User: The target is an endonuclease/exonuclease/phosphatase family protein from Actinomycetes.

Target: MLLVSANVNGIRAAVRRGGLAWLEAAAPDVVTLQEVRASDAELRAALAGSAFEGWHVAHVASTTKGRAGVAVLSRTAPLAVRESLRGPAGEEFAGAGRWVEADVVVGQSVVTVASAYVHTGEAGTPRQDEKMRFLSAMTQRLREWTDDGRCSRRRLTGSSR

Starting minibinder: MAEDVKPVEKYETENYTIYLYDLSKYFNPDKKTYVVRIKFKSGKRYVVFVKTPDGKAVVFISFQ

Modelled complex:
Amino acid sequence: MLLVSANVNGIRAAVRRGGLAWLEAAAPDVVTLQEVRASDAELRAALAGSAFEGWHVAHVASTTKGRAGVAVLSRTAPLAVRESLRGPAGEEFAGAGRWVEADVVVGQSVVTVASAYVHTGEAGTPRQDEKMRFLSAMTQRLREWTDDGRCSRRRLTGSSR
Amino acid sequence: MAEDVKPVEKYETENYTIYLYDLSKYFNPDKKTYVVRIKFKSGKRYVVFVKTPDGKAVVFISFQ
């Protein structure tokens, strides 16, 4: 199974810059997108004519125009889509365009995939407190996924913090 | 087009391989933009999460 994850910095701009063509040539089974910055209709239109036309799109846009937005793209409809975190964080961050989960089918396997976009935050401001609540809720959700206690976390090149 | 960019990092394990690409020219020429590609070996169950270098993009994967 091949998964590709991309912060596209606006899906329409990514199309103009050749980023969508790069994703097509990578031939993934599943794609996660962050910073989509588009409505459902605009995202669908951006994918039209590409290899992702006809794919299922699980997309959560921000209610704040031109901000955030996350998606999971899959060849066929997922068994389930969850557009928010659970509990109080689900209510607080509803419509933030920062979390979507999908139970996608790849061959004979079911794969749970999430696309997440974390707040920028700024020390000493309400935005930093909001970021920390979001991170706490994400951490809790990840613990719920760990059935057998095996978990692999990888920090990649560049500043992780 | 896709073949003109080499990964800047590769992490290979028994169960999966993670590639990191600097695709700033395709997504945001004014700052670093990273793309994560994950290849999973078939027939295994995984719990995997990856944090990108910008710290804002996160990938979570679980098999059932």

Reply: All structures and binding outcomes here are computed, and none has been tested experimentally.

User: The first step gives the binder phenylalanine in place of Ile38, leucine in place of Phe49 and histidine in place of Phe60. Ile38 pairs backbones with target Leu3, Phe49 touches target Leu142, and Phe60 fills the target's hydrophobic patch of Trp99, Ala114, Met138, Leu142 and Trp145. Is predicted binding more or less avid?

Reply: Less avid, so the parent stays. Phe38 keeps its pairing, but Leu49 makes little contact and His60 moves to target Leu3. Vacating the patch probably costs nonpolar burial.

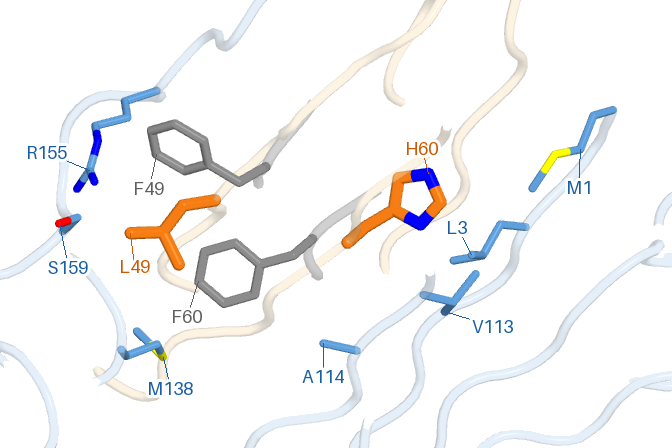
Histidine in place of Phe60 and leucine in place of Phe49 near target Leu3 and Met138, with old side chains gray, new ones orange and target residues blue. In every panel, a dashed line is a polar contact in that particular model; the text counts only contacts that most of the models share.

User: Take isoleucine in place of Val48, which grazes target Ser152, and lysine in place of Gln64, which hydrogen-bonds to target Val110 and Thr112. Would this be preferred over the parent?

Reply: No, they are predicted to bind about equally. Ile48 remains marginal and Lys64 loses those bonds, perhaps offset by new salt bridges elsewhere.

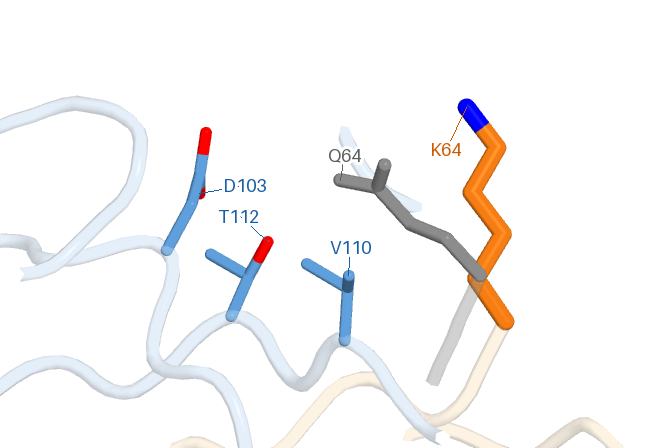
Lysine in place of Gln64, with target Val110 and Thr112.

User: How would binding shift with leucine in place of Glu9, aspartate in place of Asn28 and phenylalanine in place of Tyr34? Glu9 hydrogen-bonds to target Thr157, Asn28 touches target Asn9, and Tyr34 skims target Asn7.

Reply: It is predicted to weaken. Asp28 gains a hydrogen bond to target Asn9 and Phe34 stays peripheral, but Leu9 loses contact. Binder Tyr26 and Phe27 also lose some packing, so the cause is uncertain.

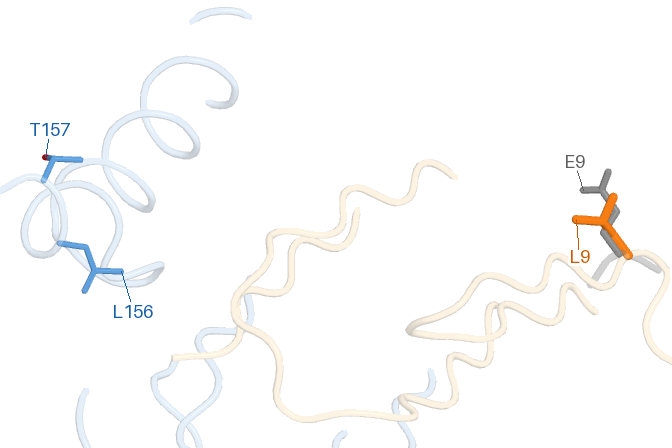
Leucine in place of Glu9, with target Leu156 and Thr157.

User: Up, down or flat for proline in place of Ala2 and phenylalanine in place of Lys51? Ala2 touches target Trp22 and Ala25, while Lys51 pairs backbones with target Arg154, near target Arg153.

Reply: Up, in the prediction, and this becomes the parent. Pro2 also reaches target Ala26, and Phe51 meets target Met138. Trading charge repulsion for nonpolar contact plausibly helps, though proline may contribute. The strands also rearrange, putting binder Phe49 in the hydrophobic patch.

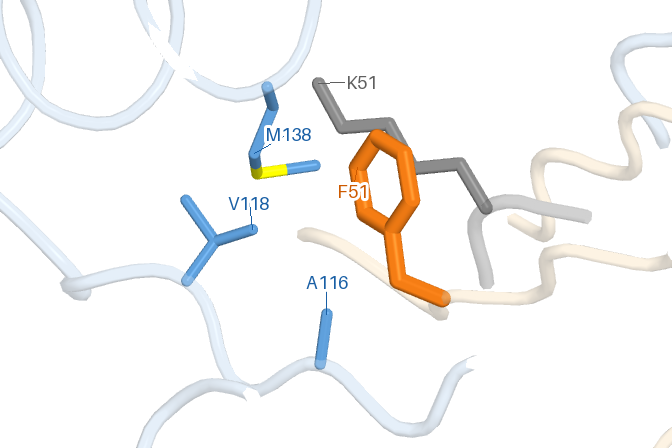
Phenylalanine in place of Lys51, with target Val118 and Met138.

User: What happens with glutamate in place of Tyr46, glutamine in place of Val58 and valine in place of Phe60? These now contact target Thr112, Arg155 and Leu142, respectively.

Reply: Predicted binding stays put. Glu46 and Gln58 hydrogen-bond to target Ser152 and Ser5, and Val60 touches target Leu3. The new contacts seem merely to replace the old.

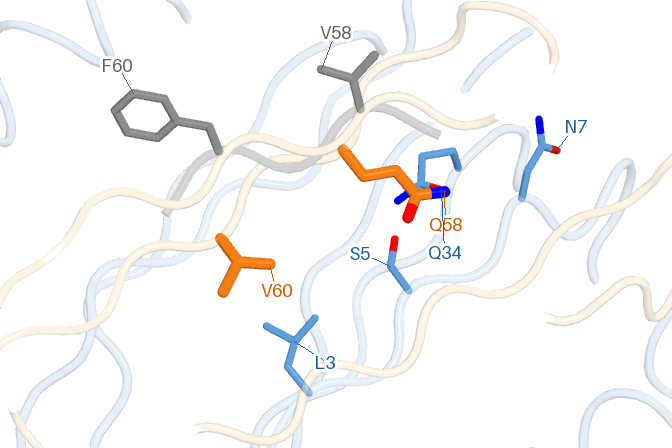
Valine in place of Phe60 and glutamine in place of Val58, with target Leu3, Ser5 and Gln34.

User: Is binding gained or reduced with arginine in place of Tyr11, tryptophan in place of Phe49 and glutamate in place of Val59? Phe49 occupies the patch, and the others hydrogen-bond to target Arg154.

Reply: Reduced, by prediction. The binder shifts, Arg11 and Glu59 lose contact, and Trp49 retains only target Leu142. Tryptophan may be too bulky, and Arg11 may be repelled by target Arg154.

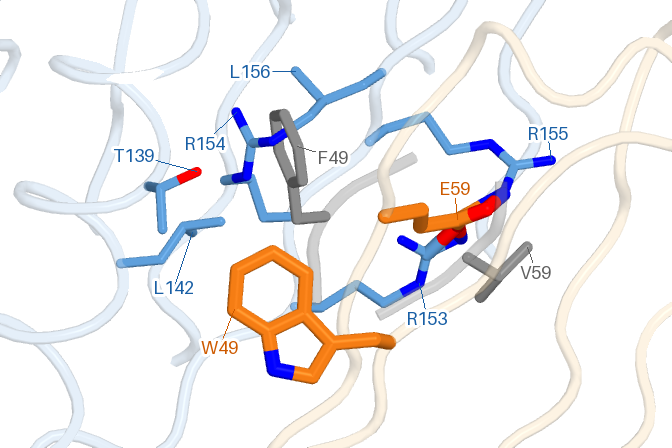
Tryptophan in place of Phe49 and glutamate in place of Val59, with target Leu142 and Arg154.

User: After methionine in place of Phe27, glutamate in place of Val36 and serine in place of Lys39, is binding more or less avid? Phe27 nestles among target Val8, Ala14, Gly19 and Leu23, Val36 pairs with target Ser5, and Lys39 touches target Leu2.

Reply: Far less avid, the prediction suggests. Met27 and Glu36 keep most contacts, while Ser39 nearly lets go. That hardly explains so large a drop, though a charge at 36 may suit the paired strand poorly.

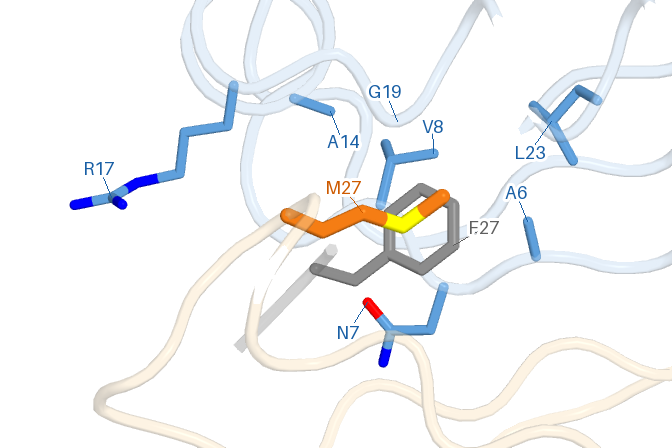
Methionine in place of Phe27, with target Val8, Ala14 and Leu23.

User: Would threonine in place of Tyr16 and serine in place of Val59 beat the parent? Tyr16 hydrogen-bonds to target Ser152, and Val59 pairs with target Arg154.

Reply: No, the parent is predicted to bind better. The binder shifts, and Ser59 bonds to target Ser5 and Thr32. Thr16 loses contact, probably for lack of reach.

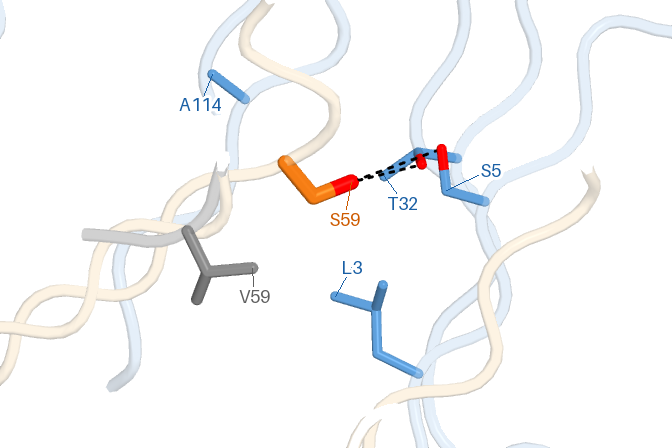
Serine in place of Val59, with target Ser5 and Thr32.

User: How would binding shift with valine in place of Pro2, alanine in place of Val35 and methionine in place of Phe63? Pro2 and Val35 touch target Trp22, and Phe63 lies against target Arg150.

Reply: It is not expected to shift. Val2 and Ala35 still touch target Trp22, and Met63 keeps a backbone bond to target Arg150. These positions seem tolerant of other nonpolar residues.

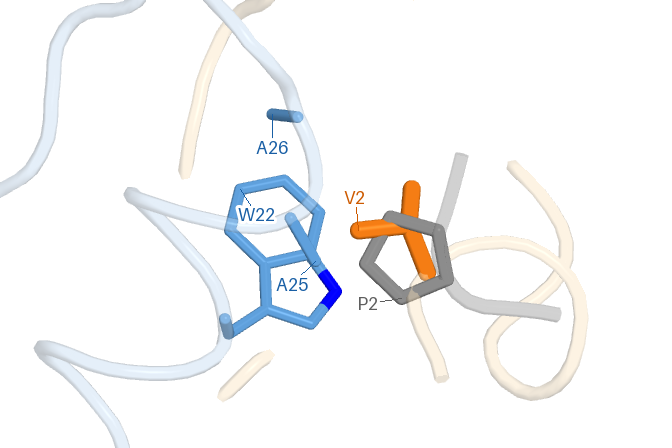
Valine in place of Pro2, with target Trp22, Ala25 and Ala26.

User: Up, down or flat for methionine in place of Tyr26 and leucine in place of Phe49? Tyr26 covers target Gly18, Gly19 and Trp22, and Phe49 fills the patch.

Reply: Flat, as modelled. Met26 keeps only target Trp22, and Leu49 only target Trp99 and Ala114. The binder shifts, and new contacts with target Asn7 and Asn9 may compensate.

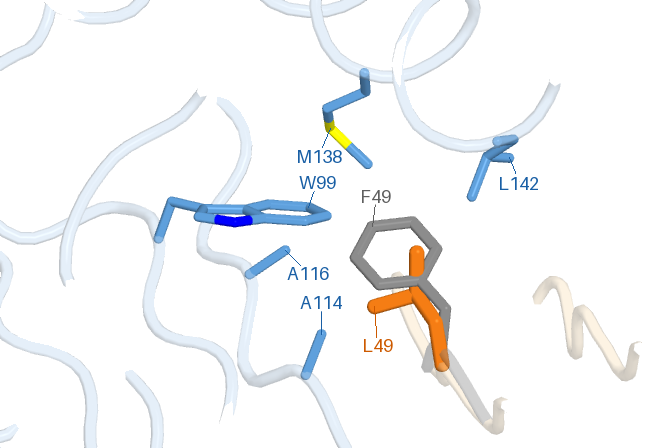
Leucine in place of Phe49, with target Trp99 and Ala114.

User: What happens with leucine in place of Val48, glutamine in place of Phe49 and leucine in place of Phe60? Val48 pairs with target Thr112 and Ala114, Phe49 holds the patch, and Phe60 touches target Leu142.

Reply: Predicted binding goes up, and all three substitutions carry forward. Leu60 takes over the patch, Gln49 pairs with target Ser152 and Arg154, and Leu48 touches target Ser152. A polar residue at 49 may favor this arrangement, which resembles the starting one, by leaving the patch to Leu60.

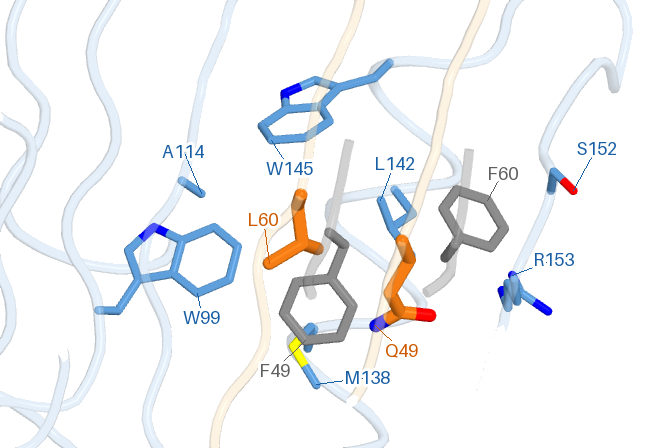
Leucine in place of Phe60 and glutamine in place of Phe49, with target Trp99, Leu142 and Arg153.

User: Is binding gained or reduced with asparagine in place of Leu23, valine in place of Phe51 and proline in place of Lys56? Leu23 touches target Trp22, Phe51 covers target Leu135 and Met138, and Lys56 hydrogen-bonds to target Tyr117, Val118 and Thr120.

Reply: Reduced, in the model. Asn23 keeps its contact, but Val51 loses both nonpolar partners and Pro56 merely touches target Val118. Valine is probably too short, and proline cannot donate hydrogen bonds.

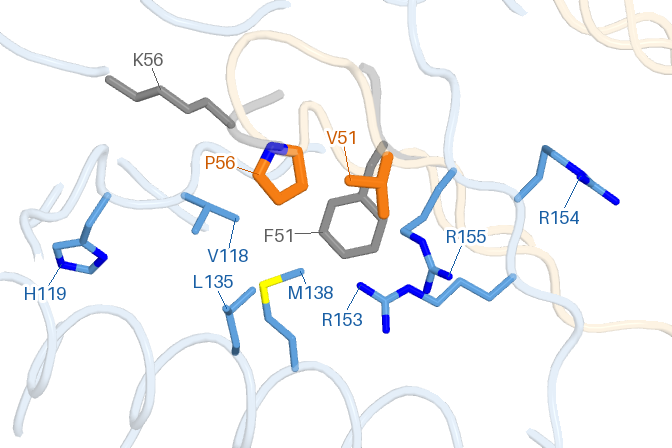
Valine in place of Phe51 and proline in place of Lys56, with target Val118, Leu135 and Met138.

User: After leucine in place of Ile38, lysine in place of Arg45 and methionine in place of Ala57, is binding more or less avid? These contact target Leu3, Asp147 and Gln34, respectively.

Reply: Neither, by prediction. Leu38 keeps the backbone pairing, and Met57 reaches target Ala116. Lys45 loses arginine's salt bridge, which appears dispensable.

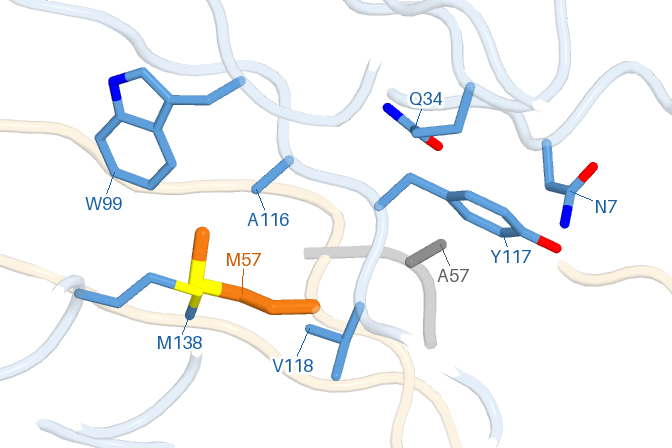
Methionine in place of Ala57, with target Gln34 and Ala116.

User: Would histidine in place of Tyr46 and threonine in place of Pro53 be preferred? Tyr46 grazes target Arg150, and Pro53 rests against target Leu156 and Thr157.

Reply: No, the parent has the better predicted binding. His46 makes no lasting contact, while Thr53 hydrogen-bonds to both of proline's neighbors. Proline's rigidity may matter more, since binder Lys56 loses its bond to target Tyr117.

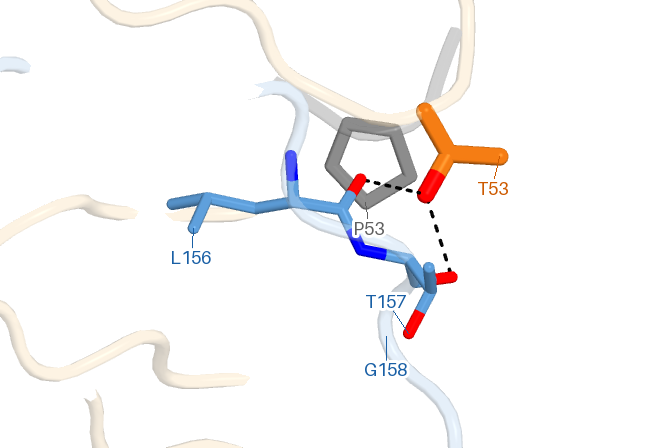
Threonine in place of Pro53, with target Leu156 and Thr157.

User: How would binding shift with isoleucine in place of Val5, which skims target Trp22, and phenylalanine in place of Gln49, which touches target Leu142 and Arg153?

Reply: It is expected to weaken. Ile5 makes no lasting contact. Phe49 keeps glutamine's contacts and adds target Cys151, but binder Leu60 loses target Met138, so the ring may disturb neighboring packing.

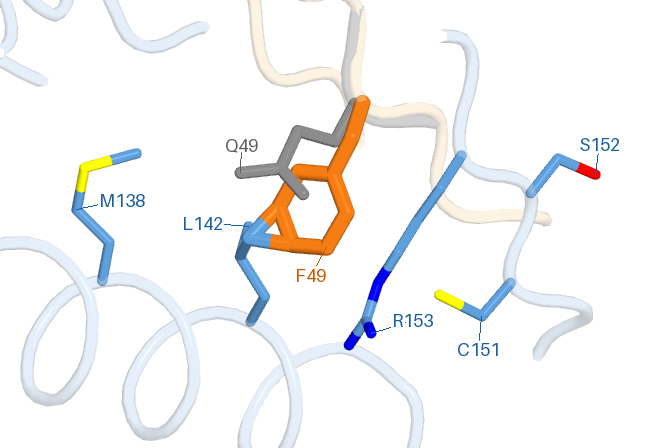
Phenylalanine in place of Gln49, with target Leu142, Cys151 and Arg153.

User: Up, down or flat for tyrosine in place of Asp4, leucine in place of Glu9 and phenylalanine in place of Tyr34? Glu9 hydrogen-bonds to target Thr157 and Gly158, while the others touch the target only lightly.

Reply: Flat, as computed. Tyr4 stays clear, Leu9 loses the bonds, and Phe34 meets target Gly158. Glu9's bonds thus seem nonessential here. The earlier drop with Leu9 and Phe34 may reflect Asp28 or the different parent.

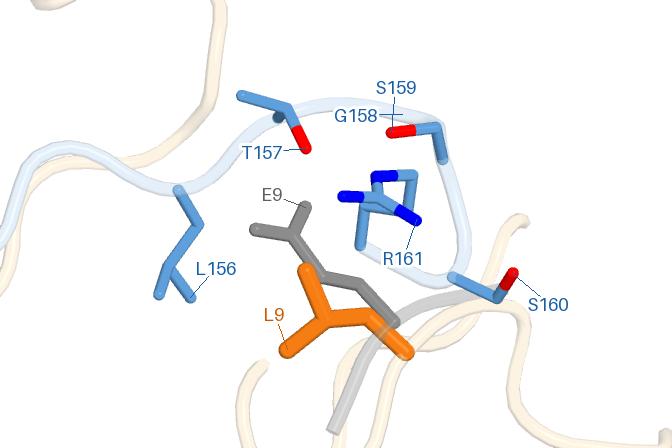
Leucine in place of Glu9, with target Thr157 and Gly158.

User: What happens with valine in place of Met1, valine in place of Ile61 and lysine in place of Phe63? Met1 touches target Trp22 and Ala26, Ile61 grazes target Leu3, and Phe63 contacts target Met1 and Val111.

Reply: Predicted binding goes up, making this the parent. Both valines touch lightly, Lys63 keeps target Val111, and binder Val58 gains target Ala116. These small changes do not clearly explain the gain.

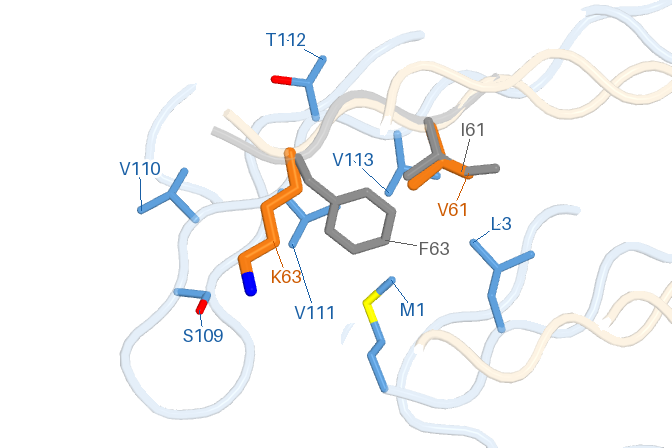
Valine in place of Ile61 and lysine in place of Phe63, with target Leu3 and Val111.

User: Is binding gained or reduced with tyrosine in place of Phe27, asparagine in place of Lys39 and leucine in place of Phe51? Phe27 sits against target Val8 and Leu23, Lys39 grazes target Leu2, and Phe51 covers target Leu135 and Met138.

Reply: Greatly reduced, by prediction. The binder shifts, Tyr27 disengages, Asn39 stays marginal, and Leu51 loses both nonpolar partners. A hydroxyl may fit poorly in Phe27's nonpolar pocket, though leucine could share responsibility.

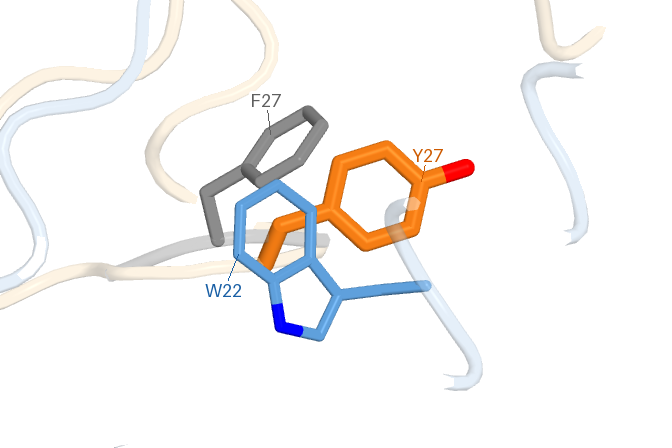
Tyrosine in place of Phe27, with target Trp22.

User: After proline in place of Glu9, isoleucine in place of Leu20 and glutamate in place of Lys63, is binding more or less avid? Glu9 and Leu20 touch target Leu156, and Lys63 touches target Val111.

Reply: Far less avid, in the model. Pro9 and Ile20 lose contact, Glu63 nearly does, and binder Tyr11 and Tyr16 lose contacts too. Since leucine at 9 can be tolerated, proline may be distorting the strand, though its effect is not isolated.

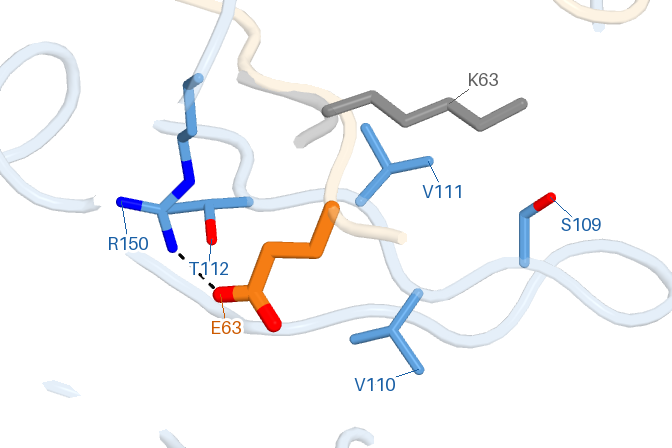
Glutamate in place of Lys63, with target Val110, Val111 and Arg150.

User: Which design is best overall, and what does this target want?

Reply: The best is the parent that gained Lys63. It also carries Val1, Pro2, Leu48, Gln49, Phe51, Leu60 and Val61, and is predicted to bind far better than the start.

Final sequence: VPEDVKPVEKYETENYTIYLYDLSKYFNPDKKTYVVRIKFKSGKRYVLQVFTPDGKAVVLVSKQ

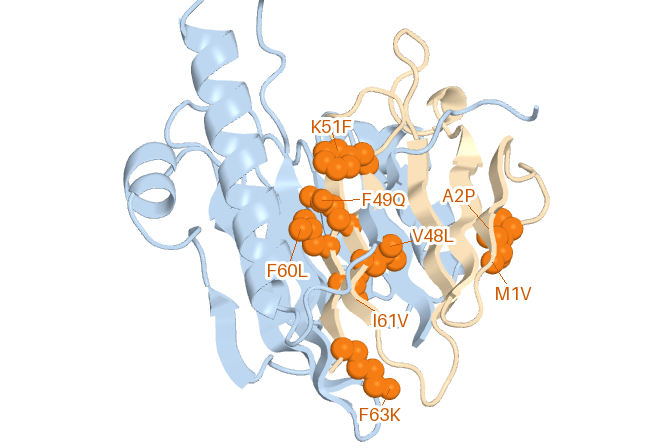
The final complex, with the target pale blue, the binder pale orange and side chains that differ from the start as orange spheres.

The predictions favor backbone pairing along three binder stretches: 36 to 40 with target Met1 to Ser5, 47 to 51 with target Ser152 to Leu156, and 56 to 62 with target Thr112 to Val118.

Around that framework, they favor nonpolar anchors: binder Leu60 in the target's Trp99 patch, Phe51 against target Leu135 and Met138, and Phe27 beside target Val8 and Leu23. They also favor polar Gln49, rigid Pro53 and the hydrogen bonds of Tyr11, Tyr16 and Lys56.

Designs fare worse with smaller residues at binder position 51, replacements for Phe27, polar residues at 59, glutamate at 36, or proline at 9 or 56. Because the substitutions come in groups, each of these preferences remains an inference.